# Substitutions in a nanobody against the ribonuclease VapC

The binder covers a largely helical surface of ribonuclease VapC from Pleomorphomonadaceae, where nonpolar side chains lie among charged ones and neighbouring loops. All structures and outcomes here come from computed predictions rather than measurements.

Target: MIAIDTNVLLRLMVGDEADQARRAKAVVDDALGASSEVVISPIVLAEFVWTLRRSYKLSPRDVAAHLERLLTVPSIRIVDRDVVVTAVADYRRGPADFSDYLIAAYAEREGAHSVFSFDADAVKSGRFHAVP

Starting nanobody: QVQLQESGGGLVQAGGSLRLSCAASEHDIFINGVGWFRQAPGKEREFVAAIVLIDGSTYYADSVKGRFTISRDNAKRTQYLQMSSLKPEDTAVYYCAAKNLLKGLDDPDKYNYWGQGTQVTVSS

Predicted complex (target, then binder):
């Protein structure tokens, strides 16, 4: 079992740094060849989404498709998978950032009745209340 | 590591049909889109068609819409290009390609893996 950070995931998904992409793939292939898992945390996914949106200019729809694909891979273990599944589904259809939907999904799991934000898009999502 | 191999090219008369195939040598969980490009002598490689693996969405160049159909068999790691109503201007080397990121499905610089190409010649 191994875990990967955001930059390793980016090299695997983007592939624009050929040497680093090759080295990252070798690490993952070695783990998979040993019938092991690759662990990805929600923090890594939030940073990954932010980078794809800001640096690579992917649309929210395309980012959601990438997240959905990662969730379907049996050898990829997503930490707090149920929270991430909820956040991805909301992100696909809503105006807020992915990290906002992670915040909302974690708050729901903890039994919070209200989540407050200064962000207008978070409030428009229906998951957050505006700070008065 | 992933190697793509095209097949099905050849000589065909105008109005005819061909089916191109492209098989990947191994499974790659980070490939999310596959496509076809073509290059005529003295011209730049141009986009023909692409398919997104997660949802099967298809995209076509205007010059081939209604005549060409891209499809994918995920279990066989094989994509197909069904070409119908072929014209002499479709004469080119056809390349299959695969990409990790879904941005720029029509941009050859955004593709990570390429086949060697297969010649399609349409005679009048």
């Amino acid at each position: 079992m191994i875990a990967i950070d955001t930059n390793v995931l980016l090299r695997l998904m983007v592939g624009d740094e050929a040497d680093q992409a090759r080295r990252a793939k070798a690490v993952v292939d070695d783990a998979l060849g040993a019938s092991s898992e690759v662990v990805i945390s929600p923090i890594v996914l939030a940073e990954f989404v932010w980078t794809l949106r800001r640096s690579y200019k992917l649309s929210p729809r395309d980012v959601a498709a990438h997240l959905e694909r990662l969730l379907t891979v049996p050898s990829i273990r997503i930490v707090d998978r149920d929270v991430v599944v909820t956040a991805v589904a909301d992100y696909r259809r809503g105006p807020a950032d992915f990290s906002d939907y992670l915040i909302a999904a974690y708050a729901e799991r903890e039994g919070a009745h209200s989540v407050f934000s200064f962000d207008a898009d978070a409030v428009k999502s229906g998951r957050f209340h505006a700070v008065p | 590591q992933v190697q793509l191999q095209e097949s099905g090219g050849g000589l065909v008369q105008a109005g005819g049909s061909l089916r191109l195939s492209c098989a990947a040598s191994e499974h790659d969980i980070f490939i999310n889109g596959v496509g076809w490009f073509r290059q005529a002598p003295g011209k730049e490689r141009e986009f023909v068609a692409a398919i997104v693996l997660i949802d099967g969405s298809t995209y076509y160049a205007d010059s081939v819409k209604g005549r060409f159909t891209i499809s994918r068999d995920n279990a066989k790691r094989t994509q197909y290009l069904q070409m119908s109503s072929l014209k002499p201007e479709d004469t080119a080397v056809y390349y299959c390609a695969a990409k990790n990121l879904l941005k720029g499905l029509d941009d050859p610089d955004k593709y990570n893996y390429w086949g060697q190409g297969t010649q399609v010649t349409v005679s009048s």

Numbering runs sequentially along each chain, without an antibody scheme. Each trial alters the current lead, the best design so far, and is compared with it.

## Trial 1: I29E/L101S

Problem: What does I29E/L101S do to the predicted strength of the complex?

Solution: It weakens it greatly. The binder's Ile29, in CDR1, rests on target Val73 and Ile76, while its Leu101, in CDR3, meets target Leu58 and His66. The variant has no reliable placement. Both substitutions put polar groups against greasy neighbours, so either could be responsible.

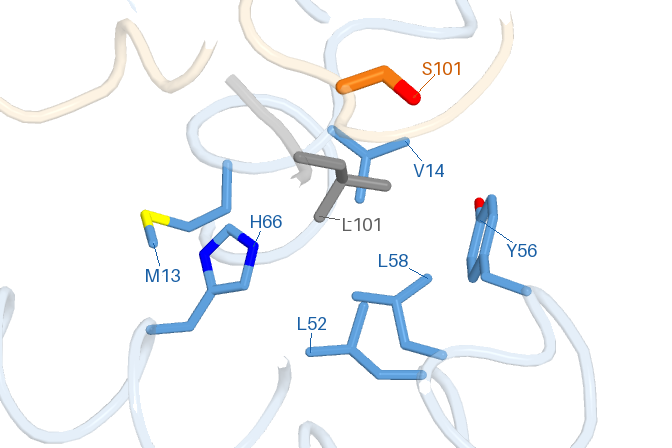
L101S near target Tyr56, Leu58 and His66, with the old side chain gray, the new one orange and target residues blue. The close-ups each come from a single predicted structure, whose polar contacts are dashed; some don't hold up in repeat predictions, and the text doesn't count them.

## Trial 2: L101V

Problem: Does L101V sacrifice predicted binding strength?

Solution: Yes, a great deal, and the binder's position becomes uncertain. Valine is nonpolar but shorter than leucine and branched nearer the backbone, so it probably cannot reach target Leu58 and His66 as well.

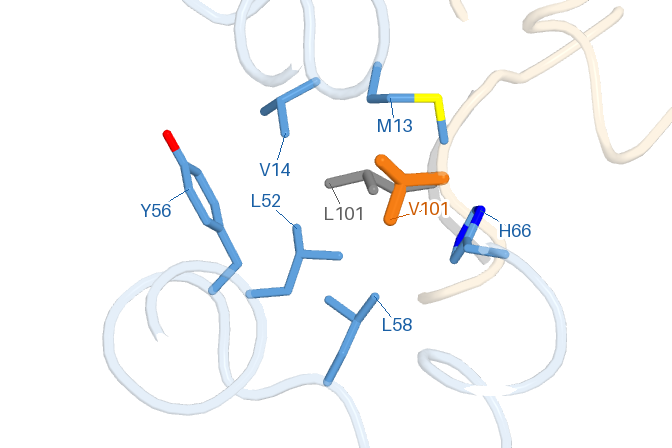
L101V amid target Val14, Leu58 and His66.

## Trial 3: F30Y/L102Y

Problem: Would F30Y/L102Y hurt the binder's modelled grip on the target?

Solution: Yes, severely. The binder's Phe30 (CDR1) lies against target Leu12 and Met13. Its Leu102 (CDR3) touches target Asp62 and His66, with a backbone hydrogen bond to the histidine. No dependable pose emerges. A buried hydroxyl at 30 or crowding at 102 could explain the loss.

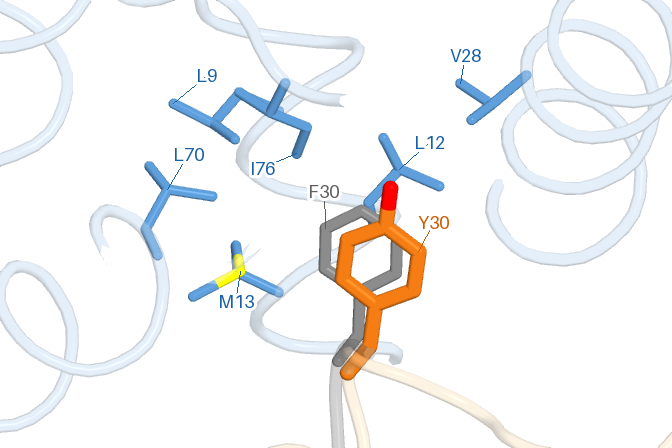
F30Y beside target Leu12, Met13 and Leu70.

## Trial 4: F30S/D55N

Problem: F30S/D55N would impair predicted recognition of the target. True?

Solution: True, and heavily, leaving no trustworthy arrangement. Serine removes the ring that covers target Leu12 and Met13. Asparagine removes the charge of the binder's Asp55 (CDR2), which only grazes target Arg61. Lost nonpolar contact is a plausible cause, but the charge may matter too.

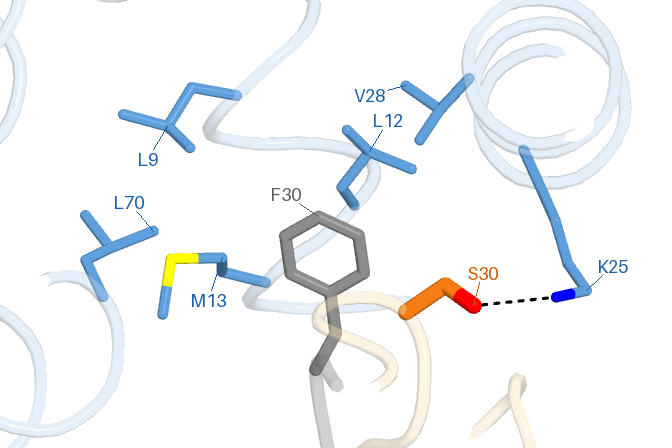
F30S with target Leu12, Met13 and Val28.

## Trial 5: L102Q

Problem: Is the L102Q variant expected to bind less well than the current lead?

Solution: Yes, far less well, with no settled pose. Glutamine could still supply the backbone hydrogen bond to target His66. The result therefore suggests that leucine's nonpolar shape against target Asp62 and His66 matters, polar though those residues are.

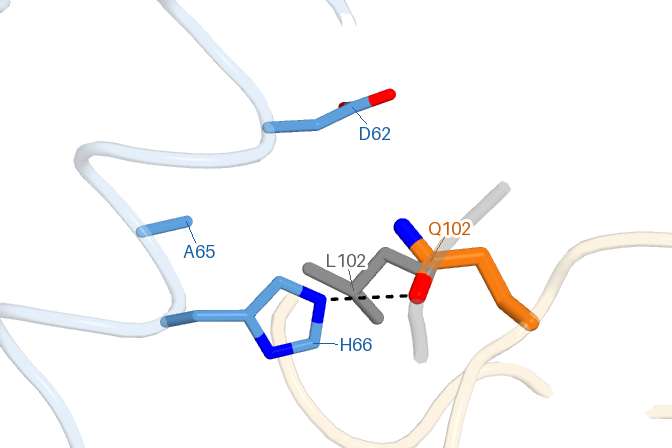
L102Q next to target Asp62, Ala65 and His66.

## Trial 6: L101T

Problem: What does L101T do to the computed strength of the complex?

Solution: It lowers it sharply, and the binder cannot be placed with confidence. Threonine combines valine's short reach with a hydroxyl. This adds to the evidence that the site by target Leu58 and His66 needs a longer nonpolar side chain.

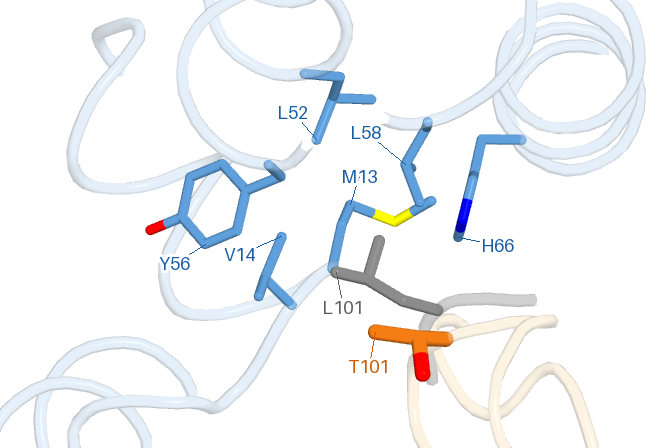
L101T near target Leu52, Leu58 and His66.

## Trial 7: I54Y/L101F

Problem: Does I54Y/L101F sacrifice predicted binding strength?

Solution: Yes, substantially. The binder's Ile54 (CDR2) leans on target Arg69, and its Leu101 on target Leu58 and His66. Both become aromatic, and no reliable pose results. Added bulk may interfere, but this pair cannot show at which position.

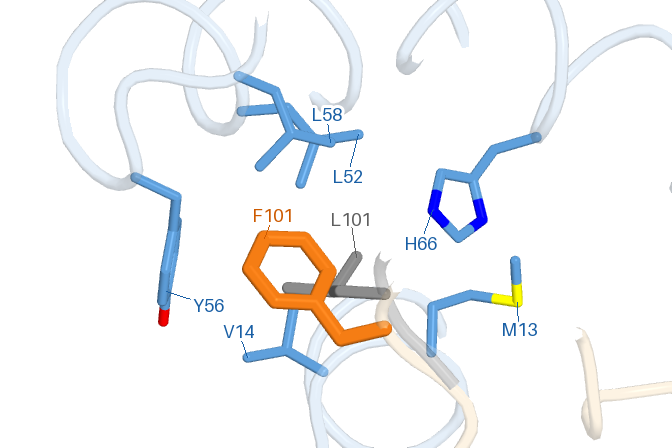
L101F among target Val14, Tyr56, Leu58 and His66.

## Trial 8: N100T/K103E

Problem: Would N100T/K103E hurt the binder's modelled grip?

Solution: Yes, it would loosen it. In CDR3, the binder's Asn100 hydrogen-bonds to the backbone of target Leu12 and touches Met13. Its Lys103 runs along target Tyr56, Lys57 and Leu58, bonding to the Lys57 backbone. The variant's pose is uncertain. Threonine may miss the first bond, and glutamate cannot donate the second.

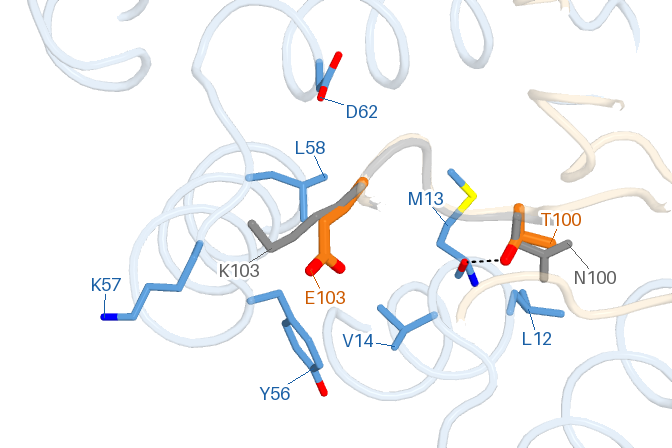
N100T/K103E with target Leu12, Met13, Tyr56, Lys57 and Leu58.

## Trial 9: I31V/K103I

Problem: I31V/K103I would impair predicted recognition. True?

Solution: True, recognition would suffer. The binder's Val31 (CDR1) keeps the backbone hydrogen bond that Ile31 makes to target Arg69. Its Ile103 retains target Leu58 but loses Tyr56 and Lys57, including the hydrogen bond. That points to lysine's length and amino group, although I31V is not tested alone.

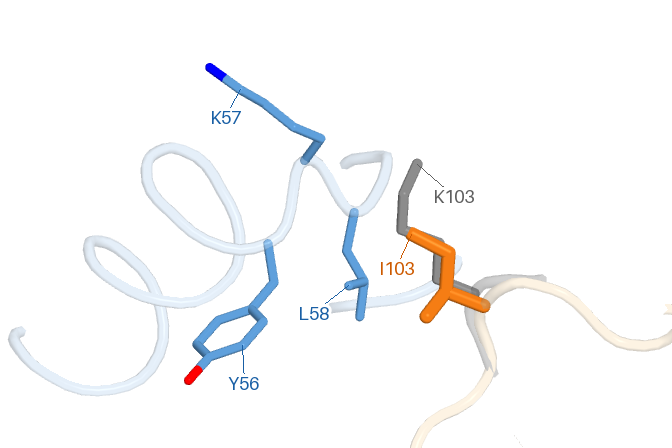
K103I alongside target Tyr56, Lys57 and Leu58.

## Trial 10: N32F/S57A

Problem: Is the N32F/S57A variant expected to bind less well than the current lead?

Solution: Yes, much less well, and no convincing placement is found. The binder's Asn32 (CDR1) sits against target His66 and hydrogen-bonds to it, whereas its Ser57 (CDR2) merely brushes target Arg61. Swapping a bonding amide for a bulky ring seems the likelier cause.

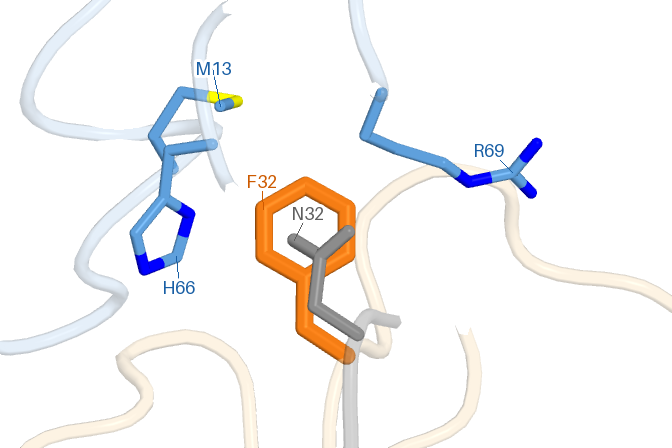
N32F near target Met13, His66 and Arg69.

## Trial 11: F30W

Problem: What does F30W do to the predicted strength of the complex?

Solution: It strengthens it, and this variant becomes the current lead. The binder's Trp30 keeps phenylalanine's contacts with target Leu12 and Met13 and extends to Leu9 and Leu70. The larger ring system probably fills this hydrophobic patch more completely.

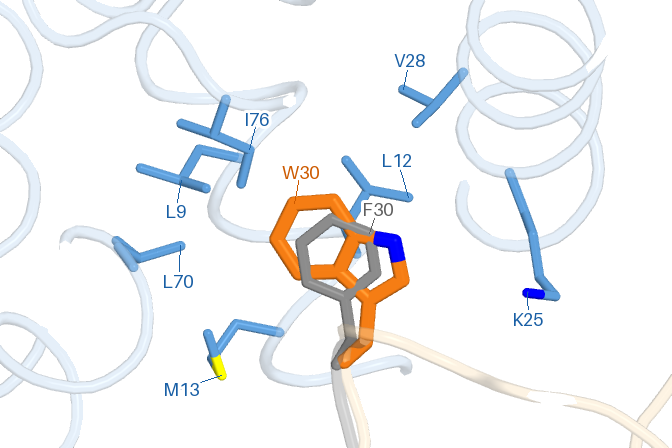
F30W among target Leu9, Leu12, Met13 and Leu70.

## Trial 12: I29W/L101F

Problem: Does I29W/L101F sacrifice predicted binding strength?

Solution: No, strength improves, and both substitutions join the current lead. The binder's Trp29 keeps target Val73, trades Ile76 for Pro74 and gains a backbone hydrogen bond to Arg69. In the Trp30 design, the binder's Leu101 already meets target Val14, Tyr56, Leu58 and His66; Phe101 adds Leu52.

The binder's Trp30 leaves target Leu9 but gains Lys25, Val28 and a hydrogen bond to Asp29. Its Asn100 loses target Met13, and its Lys103 loses the bond to the target Lys57 backbone. Broader nonpolar contact may outweigh these losses, though neither substitution can be credited alone. Since Phe101 is accommodated here, trial 7 may reflect I54Y or the different background.

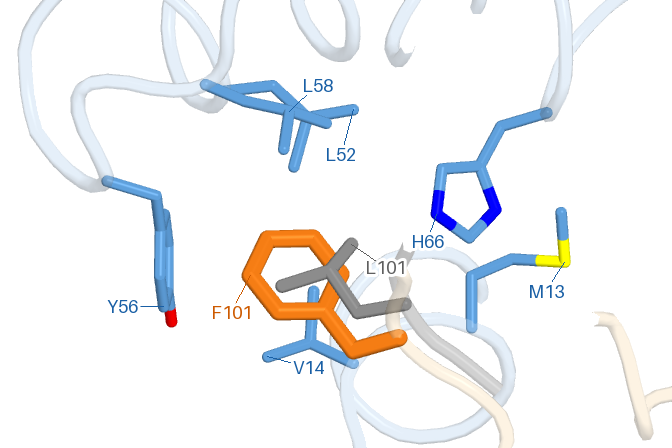
L101F with target Val14, Leu52, Tyr56, Leu58 and His66.

## Trial 13: L53F/F101Y

Problem: Would L53F/F101Y hurt the binder's modelled grip?

Solution: Yes, badly, with no dependable pose remaining. The binder's Leu53 (CDR2) has no consistent target contact, while its Phe101 sits among target Val14, Leu52, Tyr56, Leu58 and His66. Burying tyrosine's hydroxyl there may be costly, though a ring at 53 could also disturb CDR2.

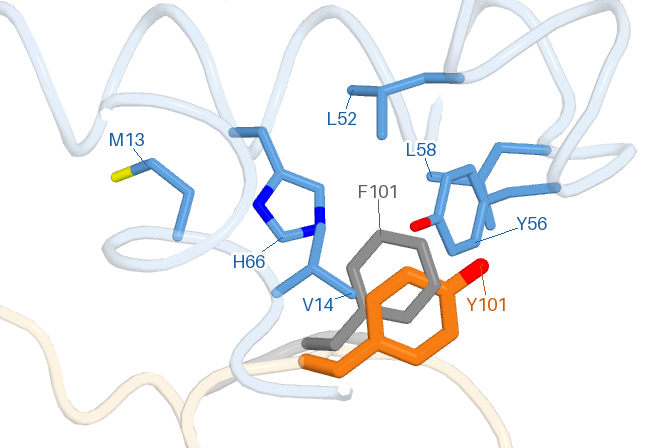
F101Y surrounded by target Val14, Leu52, Tyr56, Leu58 and His66.

## Trial 14: D55Q

Problem: D55Q would impair predicted recognition. True?

Solution: True, by a wide margin. In the current lead, the binder's Asp55 forms a salt bridge with target Arg92. Neutral Gln55 only skims target Ala65 and Glu68, and the binder's Phe101 loses target Leu52. The negative charge appears important, which also fits the result with D55N in trial 4.

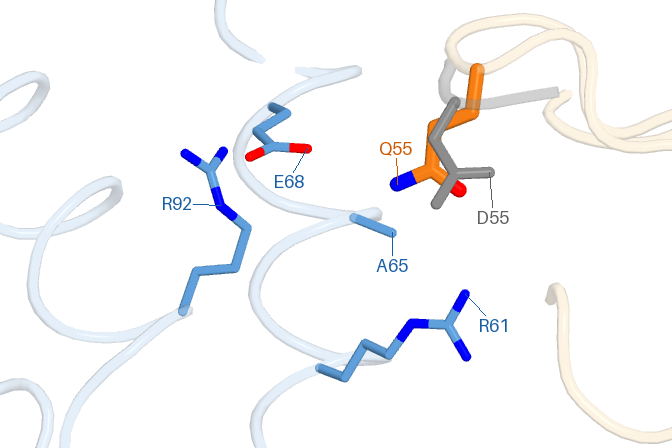
D55Q near target Arg61, Ala65, Glu68 and Arg92.

## Trial 15: L53V/S57A

Problem: Is the L53V/S57A variant expected to bind less well than the current lead?

Solution: No, it is predicted to bind better, and both substitutions are kept. The binder's Val53 lightly touches target Arg69, where Leu53 had no steady partner. Its Ala57 gives up the hydrogen bond that Ser57 makes to target Arg61 in the current lead, keeping only faint contact. Its Asn32 gains a hydrogen bond to target Arg69, which may help, but the local contacts do not clearly explain the improvement. Tolerance of Ala57 here casts further suspicion on N32F in trial 10.

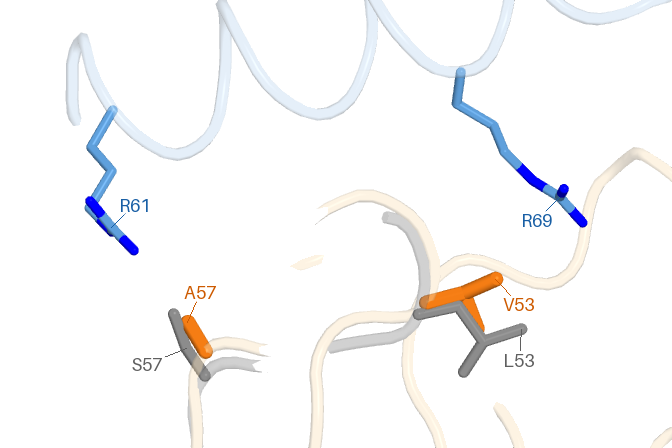
S57A and L53V with target Arg61 and Arg69.

## The final design

The best design carries I29W/F30W/L53V/S57A/L101F. It is predicted to bind far better than the starting nanobody, with a confidently modelled interface.

Final nanobody: QVQLQESGGGLVQAGGSLRLSCAASEHDWWINGVGWFRQAPGKEREFVAAIVVIDGATYYADSVKGRFTISRDNAKRTQYLQMSSLKPEDTAVYYCAAKNFLKGLDDPDKYNYWGQGTQVTVSS

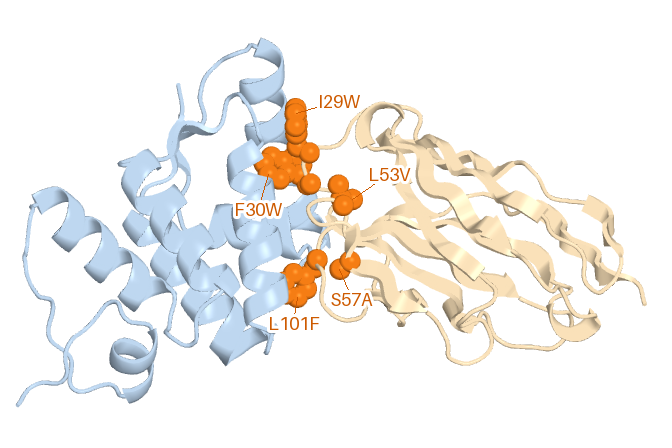
The whole final complex, with the target pale blue, the binder pale orange and the side chains that differ from the start as orange spheres.

## What this target wants from a binder

The predictions favor large hydrophobic side chains at two sites. Tryptophan at binder position 30 covers target Leu12, Met13, Val28, Leu70 and Val73 and bonds to Asp29. Phenylalanine at binder position 101 fits among target Val14, Leu52, Tyr56, Leu58 and His66. Its partner substitution, tryptophan at 29, covers target Val73 and Pro74.

Around these, the predictions favor keeping the binder's Asp55 for salt bridges to target Arg61 and Arg92, despite nearby Glu68, and its Leu102 against target Asp62 and His66. The modelled interface also uses the binder's Asn32 with target His66 and Arg69, Asn100 and Lys103 with the target backbone, and Asp28 with target Lys25. Target Arg69 bonds to the CDR1 backbone and supports the binder's Ile54. In CDR2, the smaller Val53 and Ala57 are favored as a pair.

The clearest things to avoid in the binder are short side chains at 101 and glutamine at 55 or 102. Hydroxyl-bearing residues at 30, tyrosine at 101, aromatic rings at 32, 53 or 54, and replacement of Lys103 are also disfavored, though only on evidence from paired substitutions.